The surface of the target that the binder covers is mostly helical. Leucines, an isoleucine and prolines give it oily ground, arginines and acidic residues stand close by, and short loop stretches lie at its edge. The target is HpaR, the homoprotocatechuate degradation operon regulator from Alphaproteobacteria, and the sequence shown may be one domain of it. The binder is a minibinder of 76 residues. Every structure and every verdict on binding here is computed, not measured.

Target sequence: MTDESSPLRQTRRSLPIALLRARETVMGPIRDMLASSGVNEQKWRILRVLQEQGPLELSQVASEACLLLSSLTRMVRPMEDEGLIVRSTPPEDRRKTVVAITAAGERLVRAHSGQSQAIFEQIELQFGAERLEQLLDLLQDLQSLDLRGPPHVGTQTGPGIGPSPA

Starting binder: GPLPRLSYRQAYNALIGAVENADEAGGRRLLAHLKQQLARLPDDPDSDMDEGDLGFMIMLLEDHVAEQAERRRRQQ

In the starting model, helix 1 of the binder does much of the work. Its Y8 hydrogen-bonds to the target's R23 and lies against R23, E24 and R31, while its R9 forms salt bridges with the target's E24 and D32. Y12 and L15 lean on the target's L20, I16 on R21 and V19 on T11, and E20 pairs with R21. From helix 3, the binder's F56 and L60 also reach L20, and D53 pairs with R23. The loop between helices 2 and 3 meets the target around N40, Q42, S71 and P78. Each step below tries its edits on the running best, which at first is this design.

Problem: L15D+L41I+D48G changes helix 1, helix 2 and the loop together. Can the interface take an acid at 15, a reshaped oily side chain at 41 and no side chain at 48?

Solution: The variant is far less likely to bind, by the model, so the running best stays. Before the step, the binder's L15 rests on the target's L20, L41 on R74, and D48 offers a backbone hydrogen bond to Q42. Afterwards the model finds no placement it trusts. An acid facing oily L20 is a plausible cause, but the three edits can't be separated.

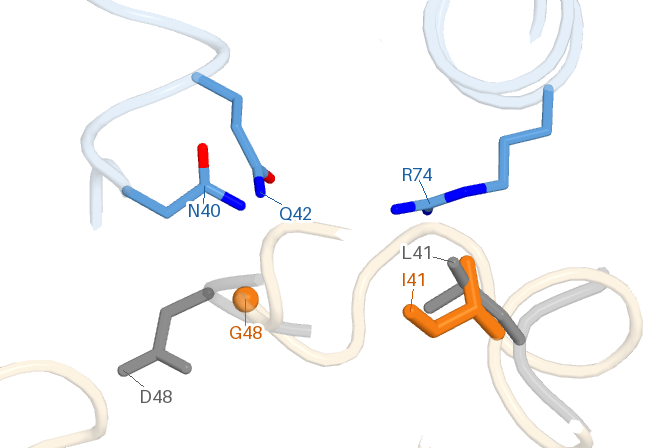
D48G and L41I, laid onto the earlier design's pose, near the target's N40, Q42 and R74. These views use one predicted model apiece and draw its polar contacts as dashes; a bond that most other predictions lack is treated as absent in the text.

Problem: I16V+D50T+F56N trims a helix 1 side chain, removes a loop charge and puts a polar amide on helix 3. What becomes of the binding?

Solution: By the model, binding becomes far less likely, and none of the edits is kept. The binder's I16 had touched the target's R21, D50 had touched S71, and F56 had covered part of L20. No reliable pose is left to show what replaces them. Losing oily bulk at 56 may hurt, though the step doesn't isolate it.

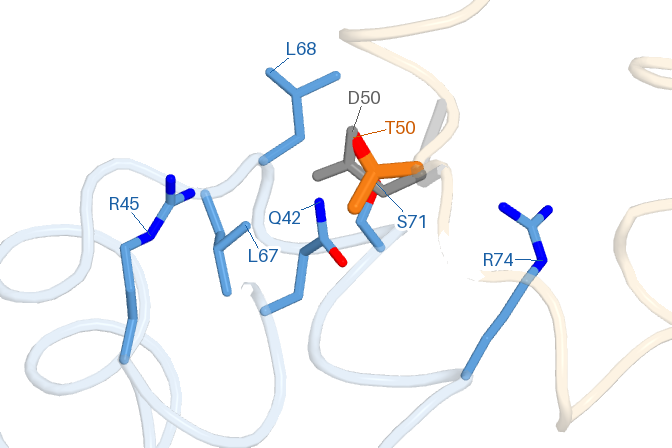
D50T in the binder's loop, near the target's Q42, S71 and R74.

Problem: Y8F+I16G+E51Q takes the hydroxyl from Y8, the whole side chain from I16 and the charge from E51. How much does the interface depend on them?

Solution: The variant comes out far less likely to bind, by the model, and the running best is unchanged. Y8 had used its hydrogen bond to the target's R23 as well as its contact with R23, E24 and R31. I16 had covered R21, and E51 had only grazed L68, S70 and S71. The new pose is not dependable. Phenylalanine can't make tyrosine's hydroxyl bond, which may be part of the loss.

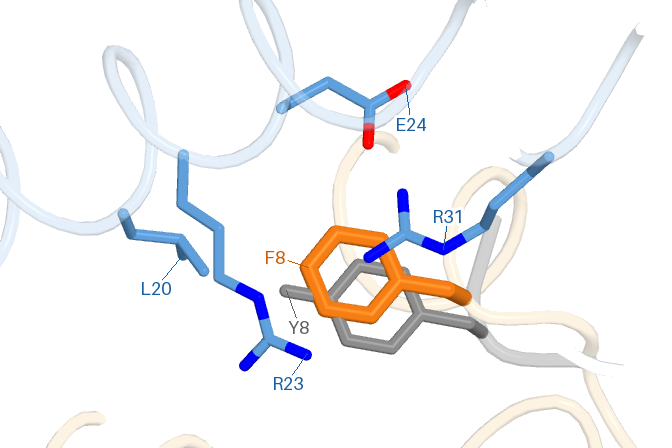
Y8F on helix 1, near the target's L20, R23, E24 and R31.

Problem: L15E+E20A+L41I adds an acid at one helix 1 position and removes one at another, with a small reshaping on helix 2. Does the swap balance out?

Solution: It does not: the variant is far less likely to bind, by the model, and the starting design remains the running best. L15 had rested on the target's L20, E20 had paired with R21, and L41 had touched R74. Again no trustworthy placement emerges. Alanine has no charge to offer R21, and glutamate suits an oily neighbor poorly; either could contribute.

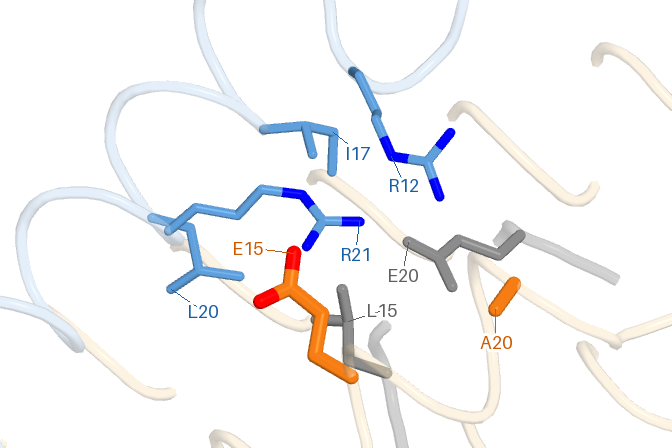
L15E and E20A, laid onto the earlier design's pose, near the target's I17, L20 and R21.

Problem: R9L+M49L+D53V replaces two charged side chains with oily ones and exchanges one oily loop residue for another. Can greasy contact stand in for charge here?

Solution: This variant is less likely to bind, by the model, and is dropped. The binder's R9 gives up its salt bridges with the target's E24 and D32, and L9 only skims E24. D53 gives up its salt bridge with R23 and its hydrogen bond to Q42, leaving V53 just near R23. L49 grazes Q42 as M49 did. Y8 gains a hydrogen bond to E24, but D50 leaves S71. The likely reason is that leucine and valine can't answer charged partners.

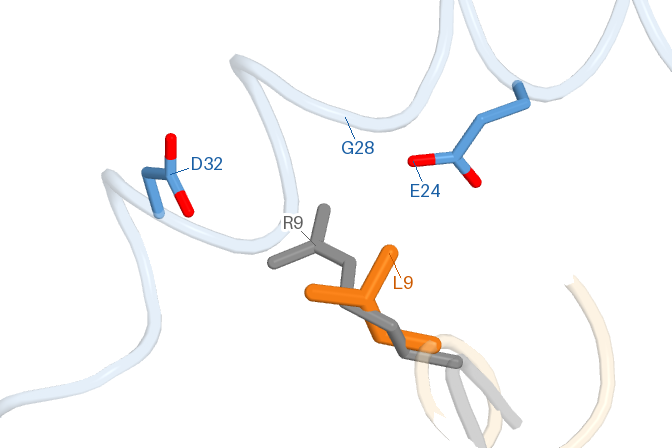
R9L on helix 1, near the target's E24, G28 and D32.

Problem: V19I is a single edit that adds one carbon on helix 1. Does the extra bulk help?

Solution: The variant is about as likely to bind as before, by the model, so V19 stays. Both side chains sit against the target's T11, and the binder's P42 newly touches R74. Valine and isoleucine are close in size and equally oily, which fits the small effect.

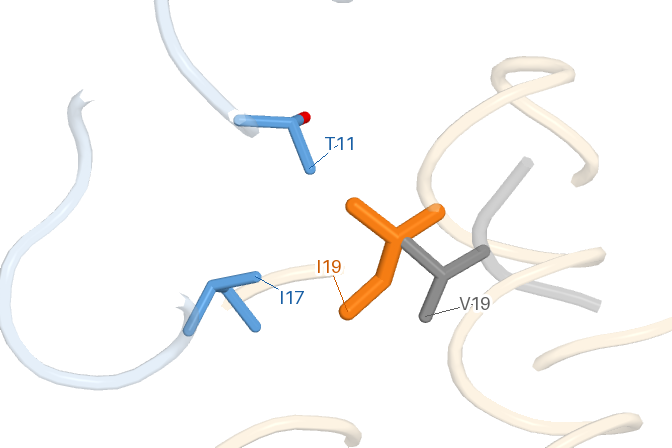
V19I on helix 1, near the target's T11 and I17.

Problem: Y12F+D43N removes a hydroxyl from helix 1 and a charge from the loop. Is either one needed?

Solution: Apparently not, since the model sees no real change in the likelihood of binding; neither edit is carried forward. F12 covers the target's L20, R21 and E24 just as Y12 did, and position 43 has no lasting contact in either form. The ring seems to supply the contact at 12, with no hydrogen bond from the hydroxyl to lose.

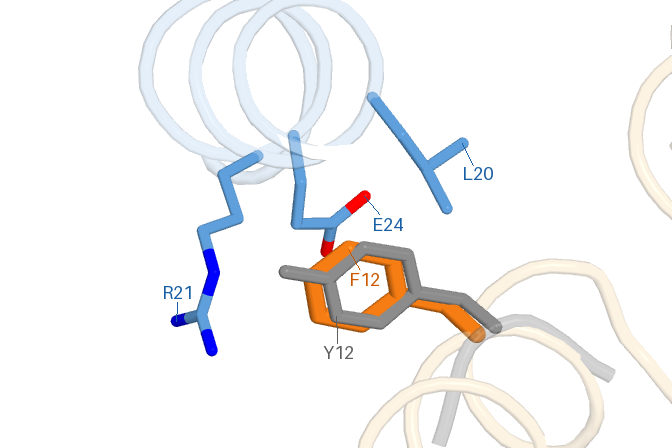
Y12F on helix 1, near the target's L20, R21 and E24.

Problem: L15N tests position 15 alone, with a side chain that is polar but uncharged. Will that do in place of leucine?

Solution: The variant is less likely to bind, by the model, and L15 is retained. Leucine had lain on the target's L20; with asparagine, the pose is no longer one to rely on. Because this edit stands alone, the drop belongs to it. A polar amide probably makes a poor partner for an oily leucine.

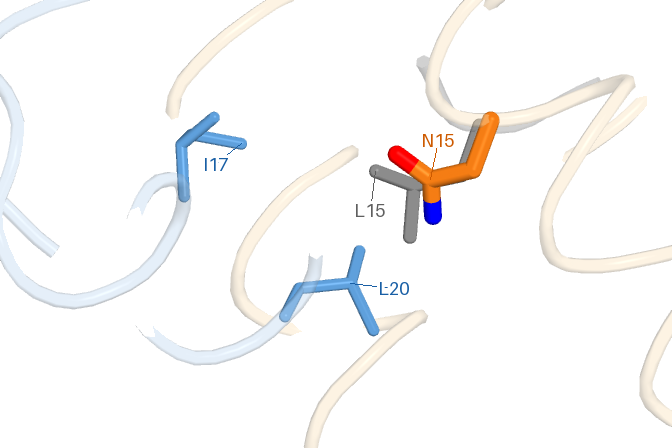
L15N on helix 1, near the target's I17 and L20.

Problem: Y12F+G52Q+L60I brings back the phenylalanine, gives a bare helix 3 position a long polar side chain and reshapes an oily one. What do they do together?

Solution: Together they make the binder more likely to bind, by the model, and all three become part of the running best. F12 and I60 keep the contacts of the residues they replace, I60 still covering the target's P16, I17 and L20. Q52 now hydrogen-bonds to the backbone of C66 and lies on L68, which glycine only brushed. D50 pairs with R45 and M57 reaches L20, while L41 leaves R74 and D50 leaves S71. Q52 brings the clearest new contact, but no variant isolates its share.

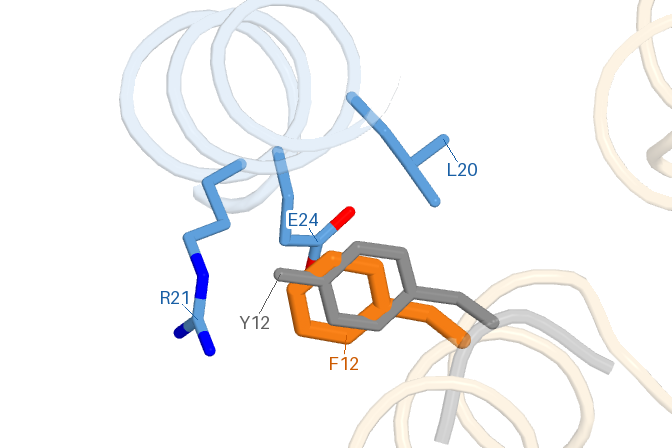
Y12F on helix 1, near the target's L20, R21 and E24.

Problem: D50I trades a loop acid for an oily, branched side chain. Does the loop need its charge?

Solution: The model rates the variant about as likely to bind, so D50 stays. D50 had paired with the target's R45 and touched Q42 and L67; I50 keeps only Q42. Elsewhere Q52 bonds to the backbone of L68, while E51 loses its hydrogen bond to S71 and M57 its contact with L20. The lost salt bridge seems to have been worth little overall, perhaps because other contacts shift as well.

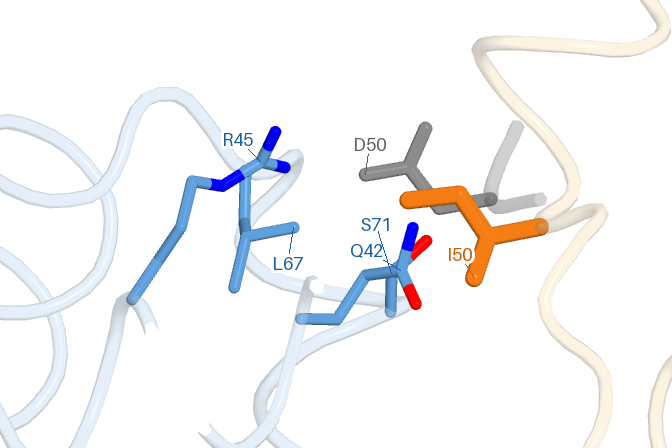
D50I in the binder's loop, near the target's Q42, R45, L67 and S71.

Problem: F12L replaces an aromatic ring on helix 1 with a smaller oily side chain. Is the ring worth its space?

Solution: With leucine the binder is more likely to bind, by the model, and L12 joins the running best. L12 still covers the target's L20 and E24 but lets go of R21. Nearby, the side chain of Y8 now hydrogen-bonds to the backbone of L20 and rests on L20 too, and R9 lies along E24; L15 loses L20. A smaller residue at 12 may let its neighbors settle closer.

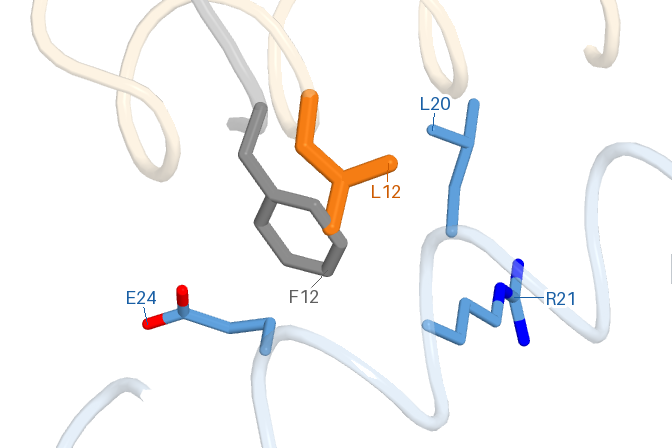
F12L on helix 1, near the target's L20, R21 and E24.

Problem: Y8Q keeps a side chain that can hydrogen-bond but removes the aromatic ring. Is that enough at position 8?

Solution: No: the edit alone leaves the binder less likely to bind, by the model, and Y8 is kept. Y8 had bonded to the backbone of the target's L20 while covering L20, R23, E24 and R31. Q8 bonds to R23 instead and touches only R31. The loss of broad ring contact is the probable reason.

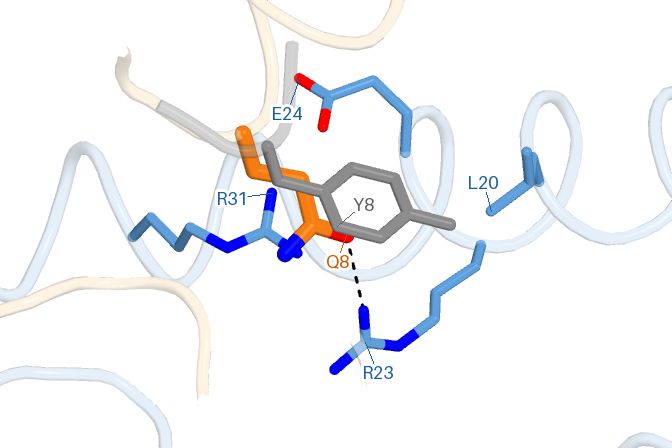
Y8Q on helix 1, near the target's L20, R23, E24 and R31.

Problem: I16Y+Q52R places larger side chains on helix 1 and helix 3. Does more reach bring more binding?

Solution: The variant is far less likely to bind, by the model, and both edits are discarded. Yet Y16 stays on the target's R21 and adds a hydrogen bond to it, while R52 bonds to the backbone of C66 and covers L67 and L68. E51 also gains L68, and only D48's contact with R31 goes. These contacts don't explain so large a fall.

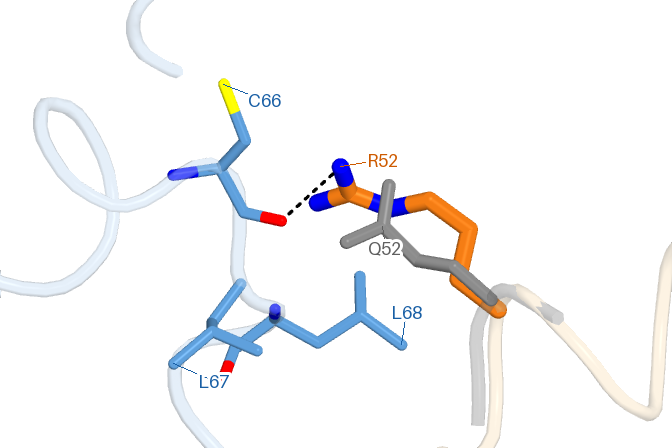
Q52R on helix 3, near the target's C66, L67 and L68.

Problem: P45T+M49A alters two loop positions, replacing a rigid proline and shortening a methionine. Does the loop tolerate this?

Solution: Binding turns less likely, by the model, and the running best stands. T45 still meets the target's P78 but loses the backbone hydrogen bond to N40, and A49 loses a faint touch on Q42 and R74. On helix 1, Y8 switches its hydrogen bond from the backbone of L20 to R23 and no longer covers L20 or E24. E51 gains L68. Proline's stiffness may help hold the loop, but the two edits aren't separated.

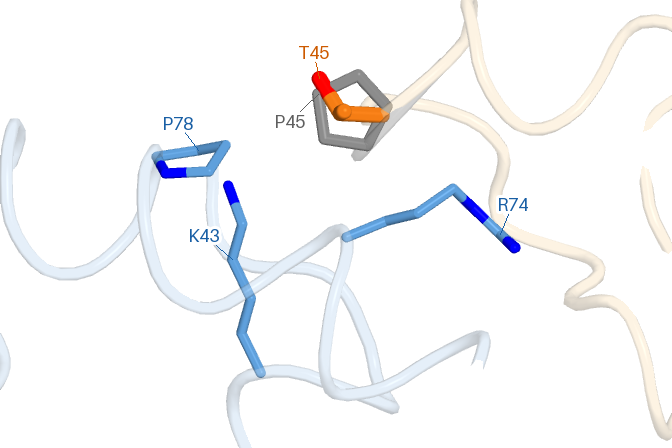
P45T in the binder's loop, near the target's K43, R74 and P78.

Problem: A25E puts a charge at the start of helix 2. Does it matter to the target?

Solution: Hardly, as the variant is about as likely to bind, by the model, and A25 is kept. Neither alanine nor glutamate has a steady contact with the target. A position this far from the interface would be expected to have little say.

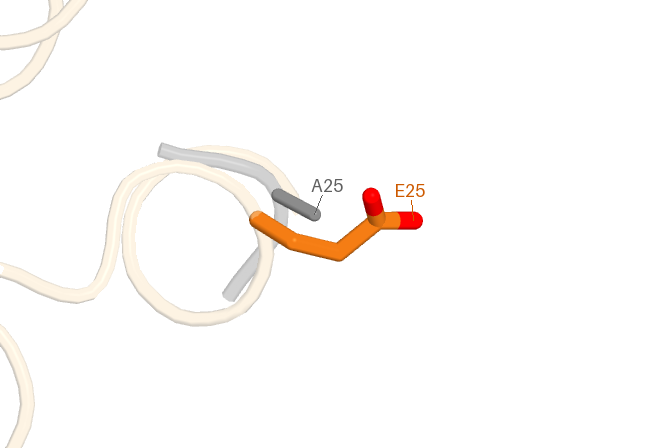
A25E on helix 2, with no target residue close enough to be drawn.

Problem: F56D+R71F puts an acid where helix 3 has a ring and a ring where it has a positive charge. How does the pair fare?

Solution: The pair is more likely to bind, by the model, and both edits are carried forward. F56 had covered the target's P16 and L20; D56 has no steady contact, and F71 merely comes near E4. E20 gains a hydrogen bond to T11, while Y8 and M57 stop resting on L20. The contacts don't account for the gain, and neither edit can claim it.

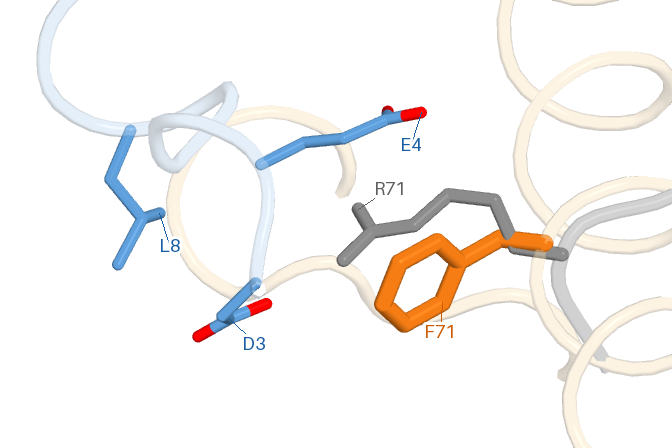
R71F on helix 3, near the target's D3, E4 and L8.

Problem: L12F returns the phenylalanine to helix 1, now in the changed background. Does it fit as well as leucine?

Solution: Far less likely to bind is the model's verdict, and L12 stays. F12 regains the target's R21 and keeps L20 and E24. However, Y8 exchanges its hydrogen bond to the backbone of L20 for one to R23, R9 no longer lies along E24, and L15 moves from I17 to L20. The bulkier ring may disturb its neighbors, though the size of the drop goes beyond what the contacts show.

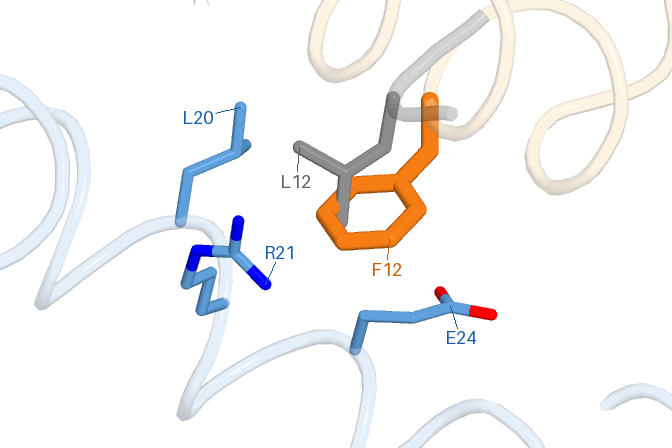
L12F on helix 1, near the target's L20, R21 and E24.

The last running best is therefore the overall best. It carries Y12L, G52Q, F56D, L60I and R71F relative to the start, and it is far more likely to bind than the starting design, by the model.

Final binder: GPLPRLSYRQALNALIGAVENADEAGGRRLLAHLKQQLARLPDDPDSDMDEQDLGDMIMILEDHVAEQAEFRRRQQ

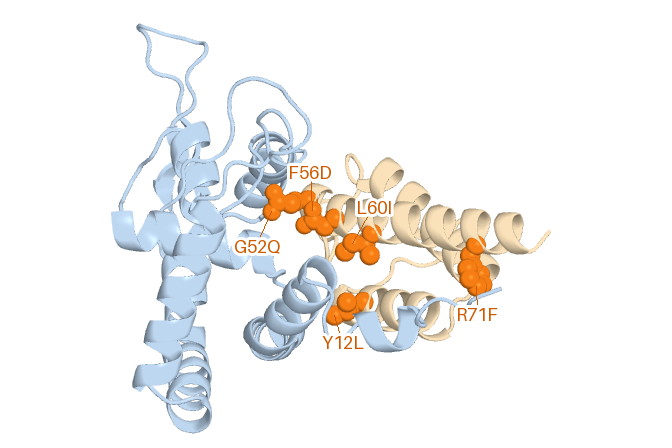
The whole final complex, with the target in pale blue, the binder in pale orange and the side chains that differ from the start as orange spheres.

What does this target want from a binder? The predictions favor a helix 1 that mixes oily and charged side chains. Position 8 wants tyrosine, whose ring lies over R23, E24 and R31; glutamine alone does worse. Position 12 favors leucine over phenylalanine, tested in both directions, even though the ring touches more of the target. Position 15 should stay oily beside I17 and L20: asparagine alone lowers the prediction, and both acids appear only in variants that fare far worse. Valine or isoleucine serves at 19.

Charge is best kept where it has a partner: R9 with E24 and D32, E20 with R21, and D53 with R23. The evidence for these is softer, since they were changed only alongside other residues. On helix 3, glutamine at 52 and isoleucine at 60 belong to a favored combination, with I60 covering P16, I17 and L20. In the loop, P45 is worth keeping, with the same caution, while D50 can become isoleucine at little predicted cost.

Avoid polar side chains at 15, and don't assume that extra size or extra contacts will help. Position 56 stays open: asparagine sits in a combination that falls and aspartate in one that rises, so neither result settles what belongs there.